# Designing a nanobody against a grass PPR-like protein

The binder covers a mostly helical surface, with adjoining loops, on a pentatricopeptide repeat-containing protein-like target from Poaceae. Hydrophobic side chains lie there among polar and charged ones. All structures and binding effects here are computed, not measured, however believable they seem.

Target: MTSNNYDSFVHLIIDFIVKRLEVIMMQKRFSQLGGLQLDKEVRSLINHFSEMSQRPVRDKFSRLSQMSTILNFERVSEILDFWGDNAGHLTWLLTPAEVRRVLGLRIDFRPEAIAALRL

Starting nanobody: QVQLQESGGGLVQAGGSLRLSCAGSGRTRGIFDVAWFRQAPGKEREFVSSIRRSSGYTVYRDSVKGRFTIARDNAANAVYLQMNSLKPEDTAVYYCAARGLGFEYDYWGQGTQVTVSS

The predicted pose of the binder on its target:
Amino acid sequence: MTSNNYDSFVHLIIDFIVKRLEVIMMQKRFSQLGGLQLDKEVRSLINHFSEMSQRPVRDKFSRLSQMSTILNFERVSEILDFWGDNAGHLTWLLTPAEVRRVLGLRIDFRPEAIAALRL
Amino acid sequence: QVQLQESGGGLVQAGGSLRLSCAGSGRTRGIFDVAWFRQAPGKEREFVSSIRRSSGYTVYRDSVKGRFTIARDNAANAVYLQMNSLKPEDTAVYYCAARGLGFEYDYWGQGTQVTVSS
Repeated sequence: MTSNNYDSFVHLIIDFIVKRLEVIMMQKRFSQLGGLQLDKEVRSLINHFSEMSQRPVRDKFSRLSQMSTILNFERVSEILDFWGDNAGHLTWLLTPAEVRRVLGLRIDFRPEAIAALRL
Repeated sequence: QVQLQESGGGLVQAGGSLRLSCAGSGRTRGIFDVAWFRQAPGKEREFVSSIRRSSGYTVYRDSVKGRFTIARDNAANAVYLQMNSLKPEDTAVYYCAARGLGFEYDYWGQGTQVTVSS
């Protein structure tokens, strides 16, 4: 297998895995500890695939990283520290609807608090 | 937006202790965690420890767990790394870094040298 063919194959695998992980994550419920474990697993995958590819892989995980970090929040309102004028360098890859959906995966976050967010 | 400044590095004998400080200035809204990284000459920069800004949850590299303690003071906008039982392999430039919700640490200090002699 040539170097270009191998690298292209690795990136196809990454695309498939990222799509699968997003689907699986959206079907689950999370404690805060569960969110912390997901974040560690995403970091581990990025490191693993970075060693396998000559091209950067980190951008492919950007949506998943934003999702997993939201699952680490202490409280629903914490999103406002990162939204709008508070986003800084962050380019959001999630819509307001997607952010609310991810927050709703936390077993301890109240639906009314999520609904009350002004995103 | 945030500016970071490390201090507290120096020369210490093996088995000794140092306390590093990371002072932050500017806007701290939008910061998810603060981490310490280190880089020895000729080696890649490596993660040492991090602390979550809101909850105080900590993460440690395995090789420093039990020896290093990270702590925060949100009112002072500061993060500290207490390094005990230092070994020559801990010799490195230590960097303080901060990130928002993305995976990348976008804000970096200038680094502080830690040298552990045998």

Numbering runs sequentially along each chain, without an antibody scheme. Each trial modifies the incumbent, the best design so far. Replaced residues belong to the binder, and the residues they contact belong to the target.

## Trial 1: R27Y and E104D

Problem: In CDR1, Arg27 grazes Asp85 and Asn86. In CDR3, Glu104 packs and forms a salt bridge with Arg58. How do tyrosine and aspartate fare?

Solution: The pair is predicted to improve binding and is carried forward. Tyr27 finds no steady partner, while the shorter Asp104 retains the salt bridge. Neither replacement can be credited alone.

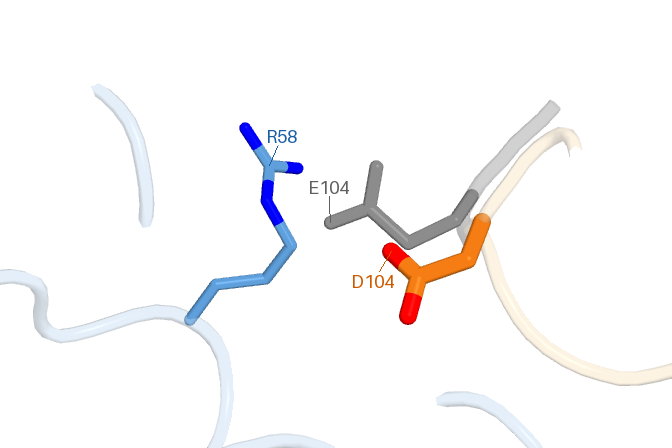
E104D beside Arg58, with the old side chain gray, the new one orange and target residues blue. Each close-up shows one of several predicted models, with close polar atoms joined by dashes; the description keeps to bonds found in a majority of the models.

## Trial 2: G102D

Problem: The backbone of Gly102 in CDR3 hydrogen-bonds to Thr69. What does adding an acidic side chain do?

Solution: It is expected to hurt, so the incumbent stays. Asp102 bonds to Gln66 instead, but the binder's Arg52, Ser55 and Phe103 lose contacts with Glu78, Glu74 and Asp39, respectively. Those losses may outweigh the gain.

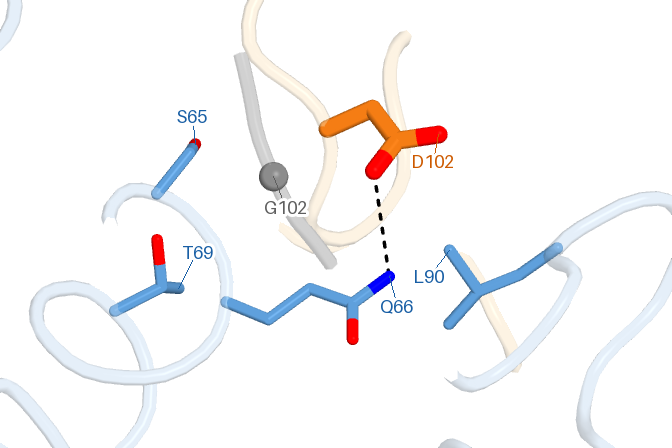
G102D with target Ser65, Gln66, Thr69 and Leu90.

## Trial 3: R52Q

Problem: Arg52 in CDR2 forms a salt bridge with Glu78 and bonds to the Asn72 backbone. How does neutral glutamine compare?

Solution: The variant is superior by the score and becomes the incumbent. Gln52 only brushes Leu36 and Asn72. The binder's Ser54 gains a hydrogen bond to Arg75, while Ser55 loses one to Glu74. Removing a positive charge near the target's Arg75 may help.

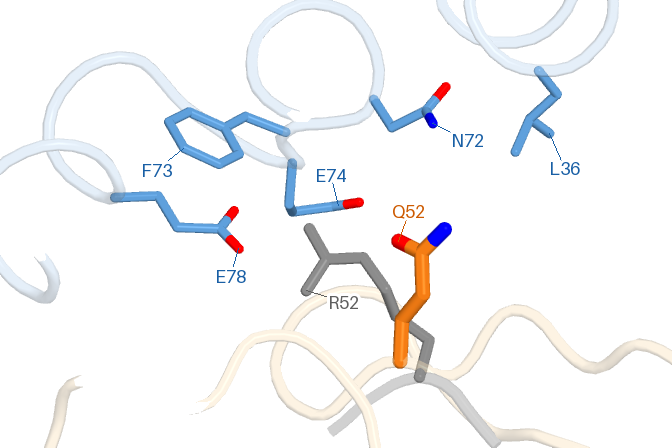
R52Q with target Leu36, Asn72, Phe73, Glu74 and Glu78.

## Trial 4: I31R

Problem: Ile31 in CDR1 makes only light contact with Phe82. What happens with arginine here?

Solution: The predicted effect is strongly negative, and the replacement is dropped. No reliable binding pose emerges, so contacts cannot explain the result. Isoleucine may support the loop's shape.

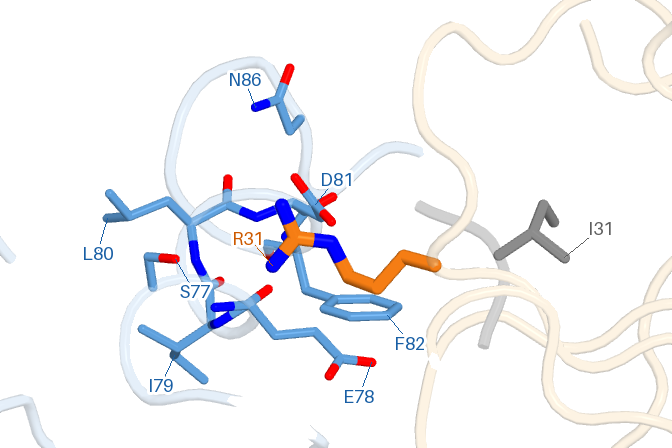
I31R laid onto the earlier design's pose, near target Glu78, Asp81 and Phe82.

## Trial 5: R99Y

Problem: Arg99 in CDR3 sits close to the like-charged Arg43. What follows from making it tyrosine?

Solution: The modelled interface deteriorates sharply, and Arg99 stays. Tyr99 packs against Arg43, which also pairs with the binder's Asp33, but the pose shifts. The binder's Gly30, Leu101 and Gly102 lose contacts with Asp81, Phe73 and Thr69, respectively, probably costing more than the relieved repulsion saves.

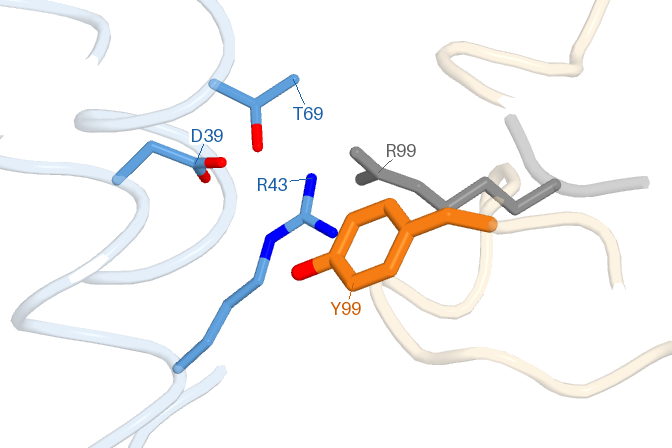
R99Y with target Asp39, Arg43 and Thr69.

## Trial 6: G30L and Y107H

Problem: Gly30 in CDR1 shares a backbone hydrogen bond with Asp81, and Tyr107 in CDR3 rests against His89. How do leucine and histidine compare?

Solution: Together they are predicted to impair binding severely and are discarded. The variant has no dependable pose. Leucine might distort a backbone that needs glycine, but either replacement could be responsible.

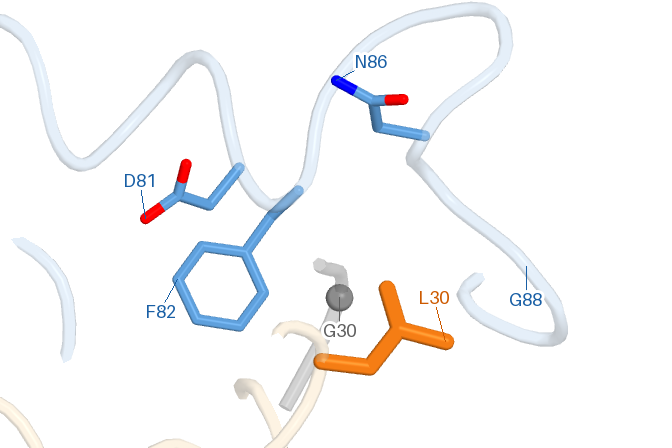
G30L with target Asp81, Phe82, Asn86 and Gly88.

## Trial 7: Y57R

Problem: Tyr57 in CDR2 lies against Leu36. What is the effect of arginine?

Solution: The predicted effect is about neutral, so the incumbent stands. Arg57 also packs against Leu36, suggesting that its aliphatic stem can stand in for the ring.

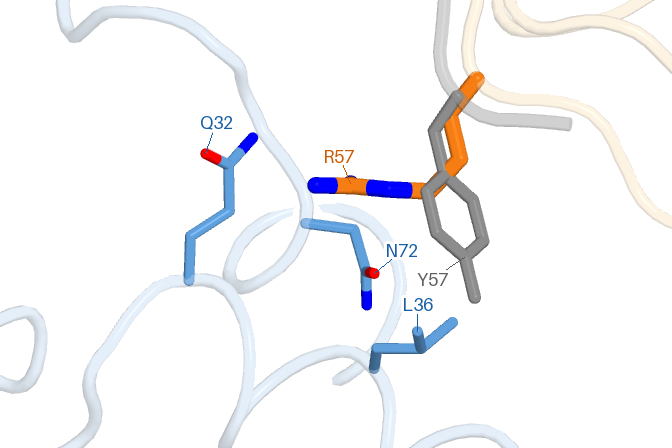
Y57R with target Gln32, Leu36 and Asn72.

## Trial 8: G102D

Problem: Gly102 still bonds to Thr69 through its backbone, but the incumbent now carries Gln52. How does aspartate fare in this setting?

Solution: Here the modelled interface improves, and Asp102 is kept. It again bonds to Gln66, while the binder's Leu101 gains packing with Gln66 and a backbone bond to Thr69. Phe103 of the binder loses contact with Ser68. The reversal from trial 2 may arise because there is no longer an Arg52 salt bridge to lose.

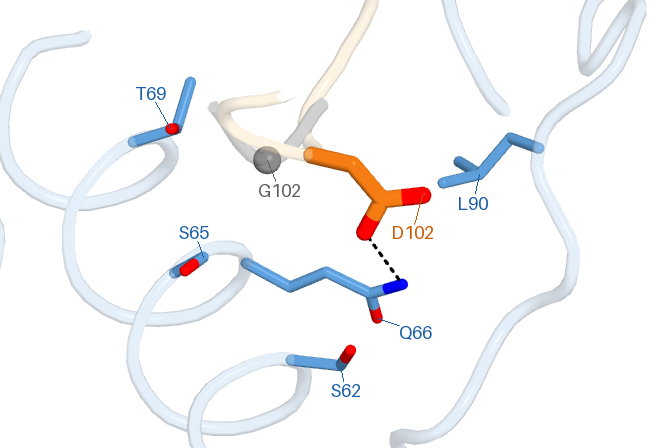
G102D with target Ser62, Ser65, Gln66, Thr69 and Leu90.

## Trial 9: G100A

Problem: Gly100 in CDR3 skims Thr69 and Phe82. What does an added methyl group do?

Solution: The score is essentially unchanged, and glycine remains. Ala100 packs against Phe82, so a methyl seems to fit without adding much.

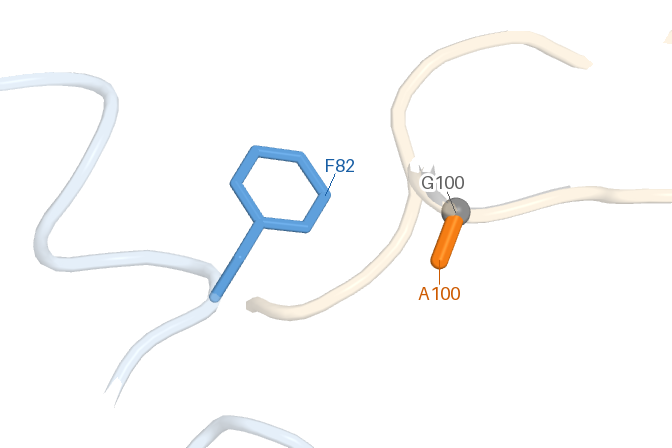
G100A beside target Phe82.

## Trial 10: Y27R and D102S

Problem: Tyr27 has no steady partner, and Asp102 hydrogen-bonds to Gln66. What happens with arginine and serine in their places?

Solution: This variant is inferior by the score and is set aside. Arg27 bonds to the Asp85 backbone, but Ser102 makes no lasting contact, and the binder's Arg29 stops packing against Asp81. Serine may be too short to reach Gln66, though its effect is not isolated.

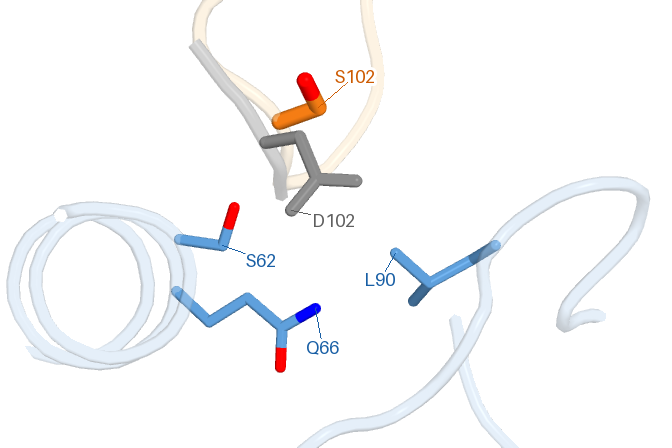
D102S with target Ser62, Gln66 and Leu90.

## Trial 11: S54R and F103W

Problem: Ser54 in CDR2 hydrogen-bonds to Arg75 and Glu78. Phe103 in CDR3 nestles among Asp39, Val42, Arg43, Ile46 and Ser65. How do these larger replacements fare?

Solution: The pair is expected to hurt and is not adopted. Arg54 trades serine's bonds for packing with Glu78 and a salt bridge to Asp81. Trp103 adds a backbone bond to Ser65 but loses Asp39, and the binder's Tyr107 leaves His89. Extra bulk at either site could be the cause.

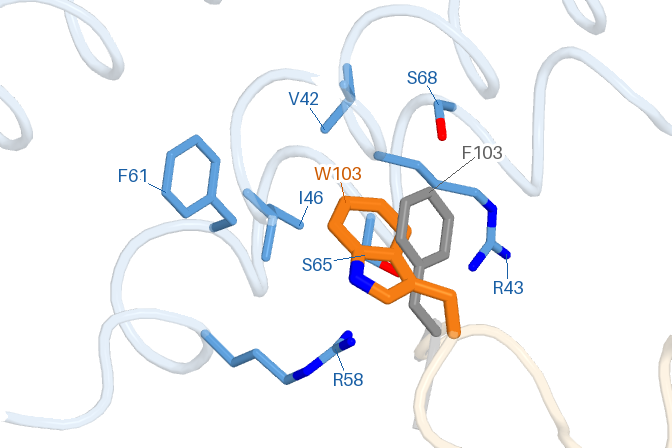
F103W with target residues including Val42, Arg43, Ile46 and Ser65.

## Trial 12: F32Y

Problem: Phe32 in CDR1 packs against Thr69, Asn72, Phe73 and Phe82. What does a hydroxyl on the ring change?

Solution: It is predicted to impair binding greatly, so Phe32 stays. Tyr32 loses Asn72, while the binder's Arg99 loses a bond to Thr69, and its Leu101 and Asp102 lose contacts with Gln66. The hydroxyl probably fits poorly in this largely nonpolar spot, disturbing CDR3 as well.

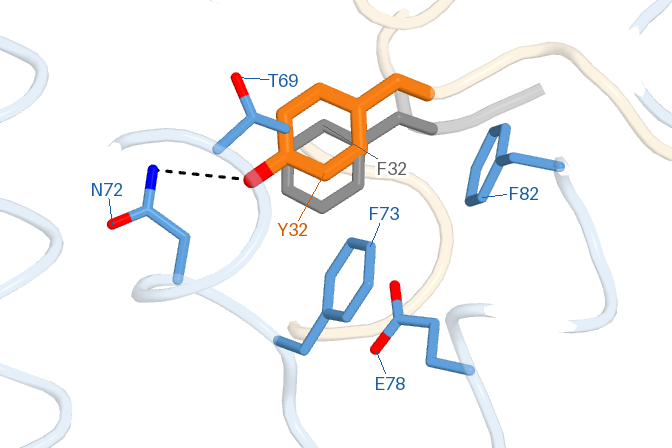
F32Y with target Thr69, Asn72, Phe73, Glu78 and Phe82.

## Trial 13: F103Q

Problem: The ring of Phe103 contacts Val42 and Ile46, along with Asp39, Arg43 and Ser65. How does glutamine compare?

Solution: The variant is far inferior by the score and is rejected. Gln103 bonds to Asp39 but packs only against Ile46. The binder's Arg99 gains a salt bridge to Asp39, yet these polar contacts apparently cannot replace the ring's broad packing.

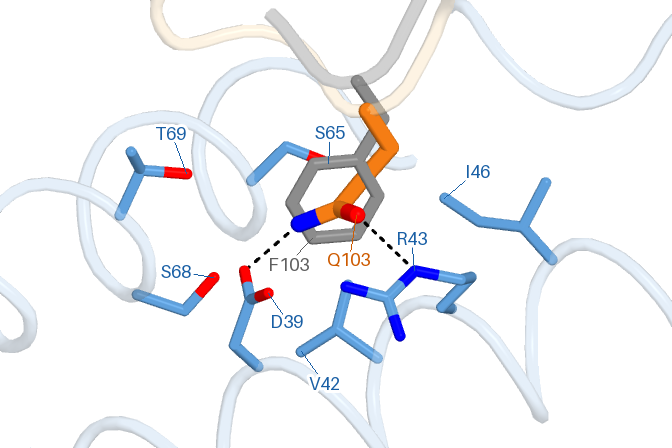
F103Q with target residues including Asp39, Val42, Arg43 and Ile46.

## Trial 14: L101F

Problem: Leu101 in CDR3 sits among Gln66, Thr69, Ile70, Phe73, Phe82, Leu90 and Trp92, its backbone bonded to Thr69. What is the effect of phenylalanine?

Solution: The modelled interface deteriorates greatly, and leucine is retained. Phe101 touches the same residues but loses the backbone bond. The binder's Arg99, Asp102 and Tyr107 also lose contacts with Thr69, Gln66 and His89, respectively. The larger ring probably displaces the loop.

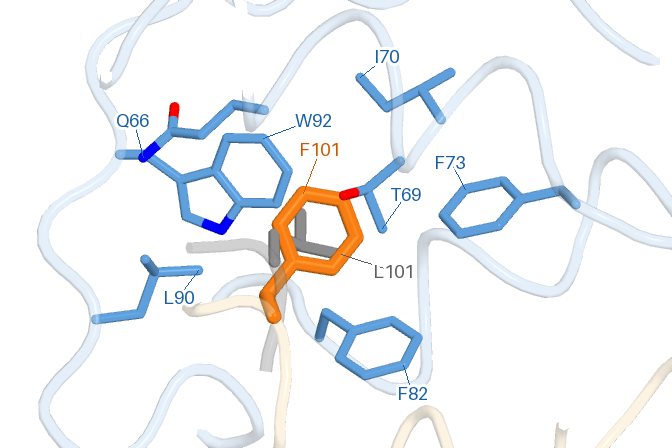
L101F with target residues including Ile70, Phe73, Phe82, Leu90 and Trp92.

## Trial 15: G100R and L101Y

Problem: Gly100 lightly touches Thr69 and Phe82, while Leu101 occupies the neighboring hydrophobic pocket. How do arginine and tyrosine fare together?

Solution: The predicted effect is heavily negative, and neither is kept. Arg100 bonds to the backbones of Asn86 and Ala87, and Tyr101 to that of Thr91. However, Tyr101 loses Ile70, Phe73 and Phe82, and the binder's Gly30, Asp102 and Tyr107 lose contacts too. Crowding is plausible, from either replacement or both.

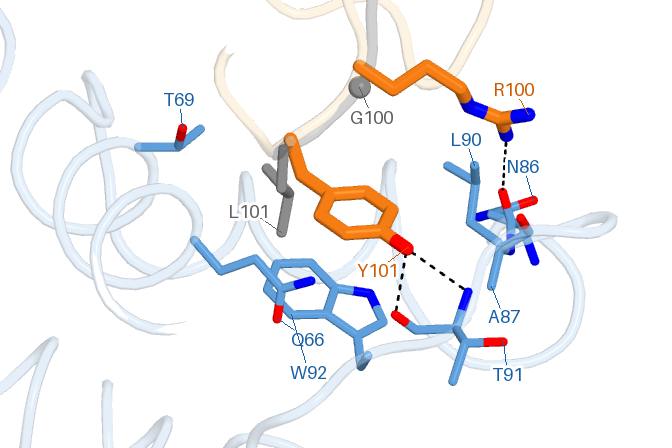
G100R and L101Y with target residues including Asn86, Ala87, Thr91 and Trp92.

## Trial 16: L101Y

Problem: Leu101 packs against Ile70, Phe73 and the rest of its pocket. What does tyrosine do with Gly100 unchanged?

Solution: It is expected to hurt badly, so the incumbent holds. Tyr101 bonds to the backbones of Leu90, Thr91 and Trp92 but loses Ile70 and Phe73, and the binder's Asp102 parts from Gln66. As with phenylalanine, the ring seems to fit less well than leucine.

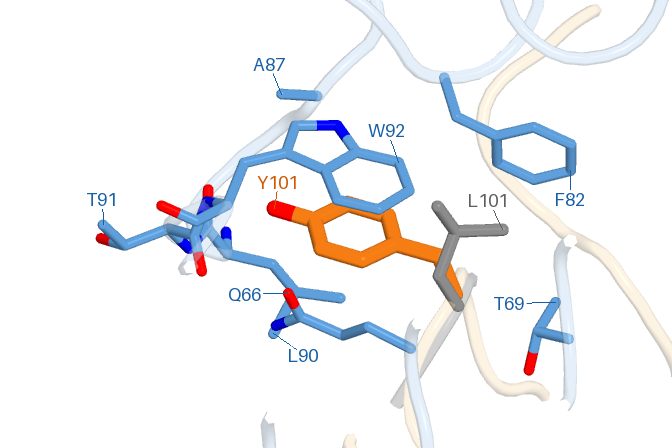
L101Y with target residues including Phe82, Leu90, Thr91 and Trp92.

## The final design

The overall best comes from trial 8 and carries R27Y, R52Q, G102D and E104D. It is far superior to the start by the score, with a confidently predicted interface.

Final nanobody: QVQLQESGGGLVQAGGSLRLSCAGSGYTRGIFDVAWFRQAPGKEREFVSSIQRSSGYTVYRDSVKGRFTIARDNAANAVYLQMNSLKPEDTAVYYCAARGLDFDYDYWGQGTQVTVSS

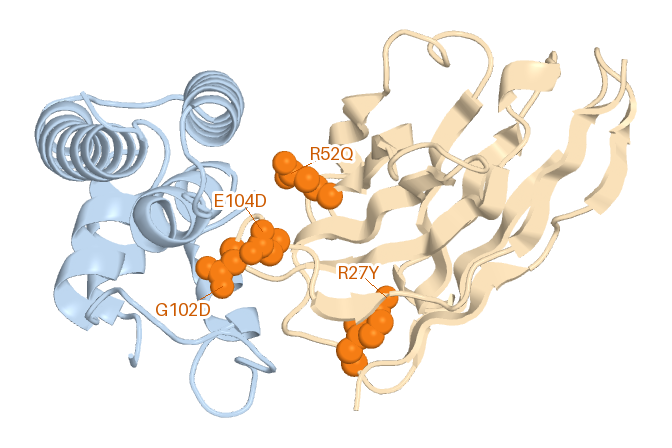
The final complex, with the target pale blue, the binder pale orange and side chains that differ from the start as orange spheres.

## What this target wants

The predictions favor a hydrophobic core on the binder: Leu101 in the pocket lined by Ile70, Phe73, Phe82, Leu90 and Trp92, Phe32 against Phe73 and Phe82, and Phe103 against Val42 and Ile46.

Around that core, they favor binder Asp104 paired with Arg58, Ser54 bonded to Arg75 and Glu78, and glutamine at 52. With Gln52 present, they also favor Asp102 reaching Gln66. The binder's Gly30 and Tyr107 hold Asp81 and His89, though neither is tested alone. Position 57 tolerates arginine, and position 100 alanine.

The predictions argue against aromatic rings at binder position 101, a hydroxyl on Phe32, glutamine at 103, arginine at 31 and tyrosine at 99. New hydrogen bonds and salt bridges are not expected to compensate for disturbing the core.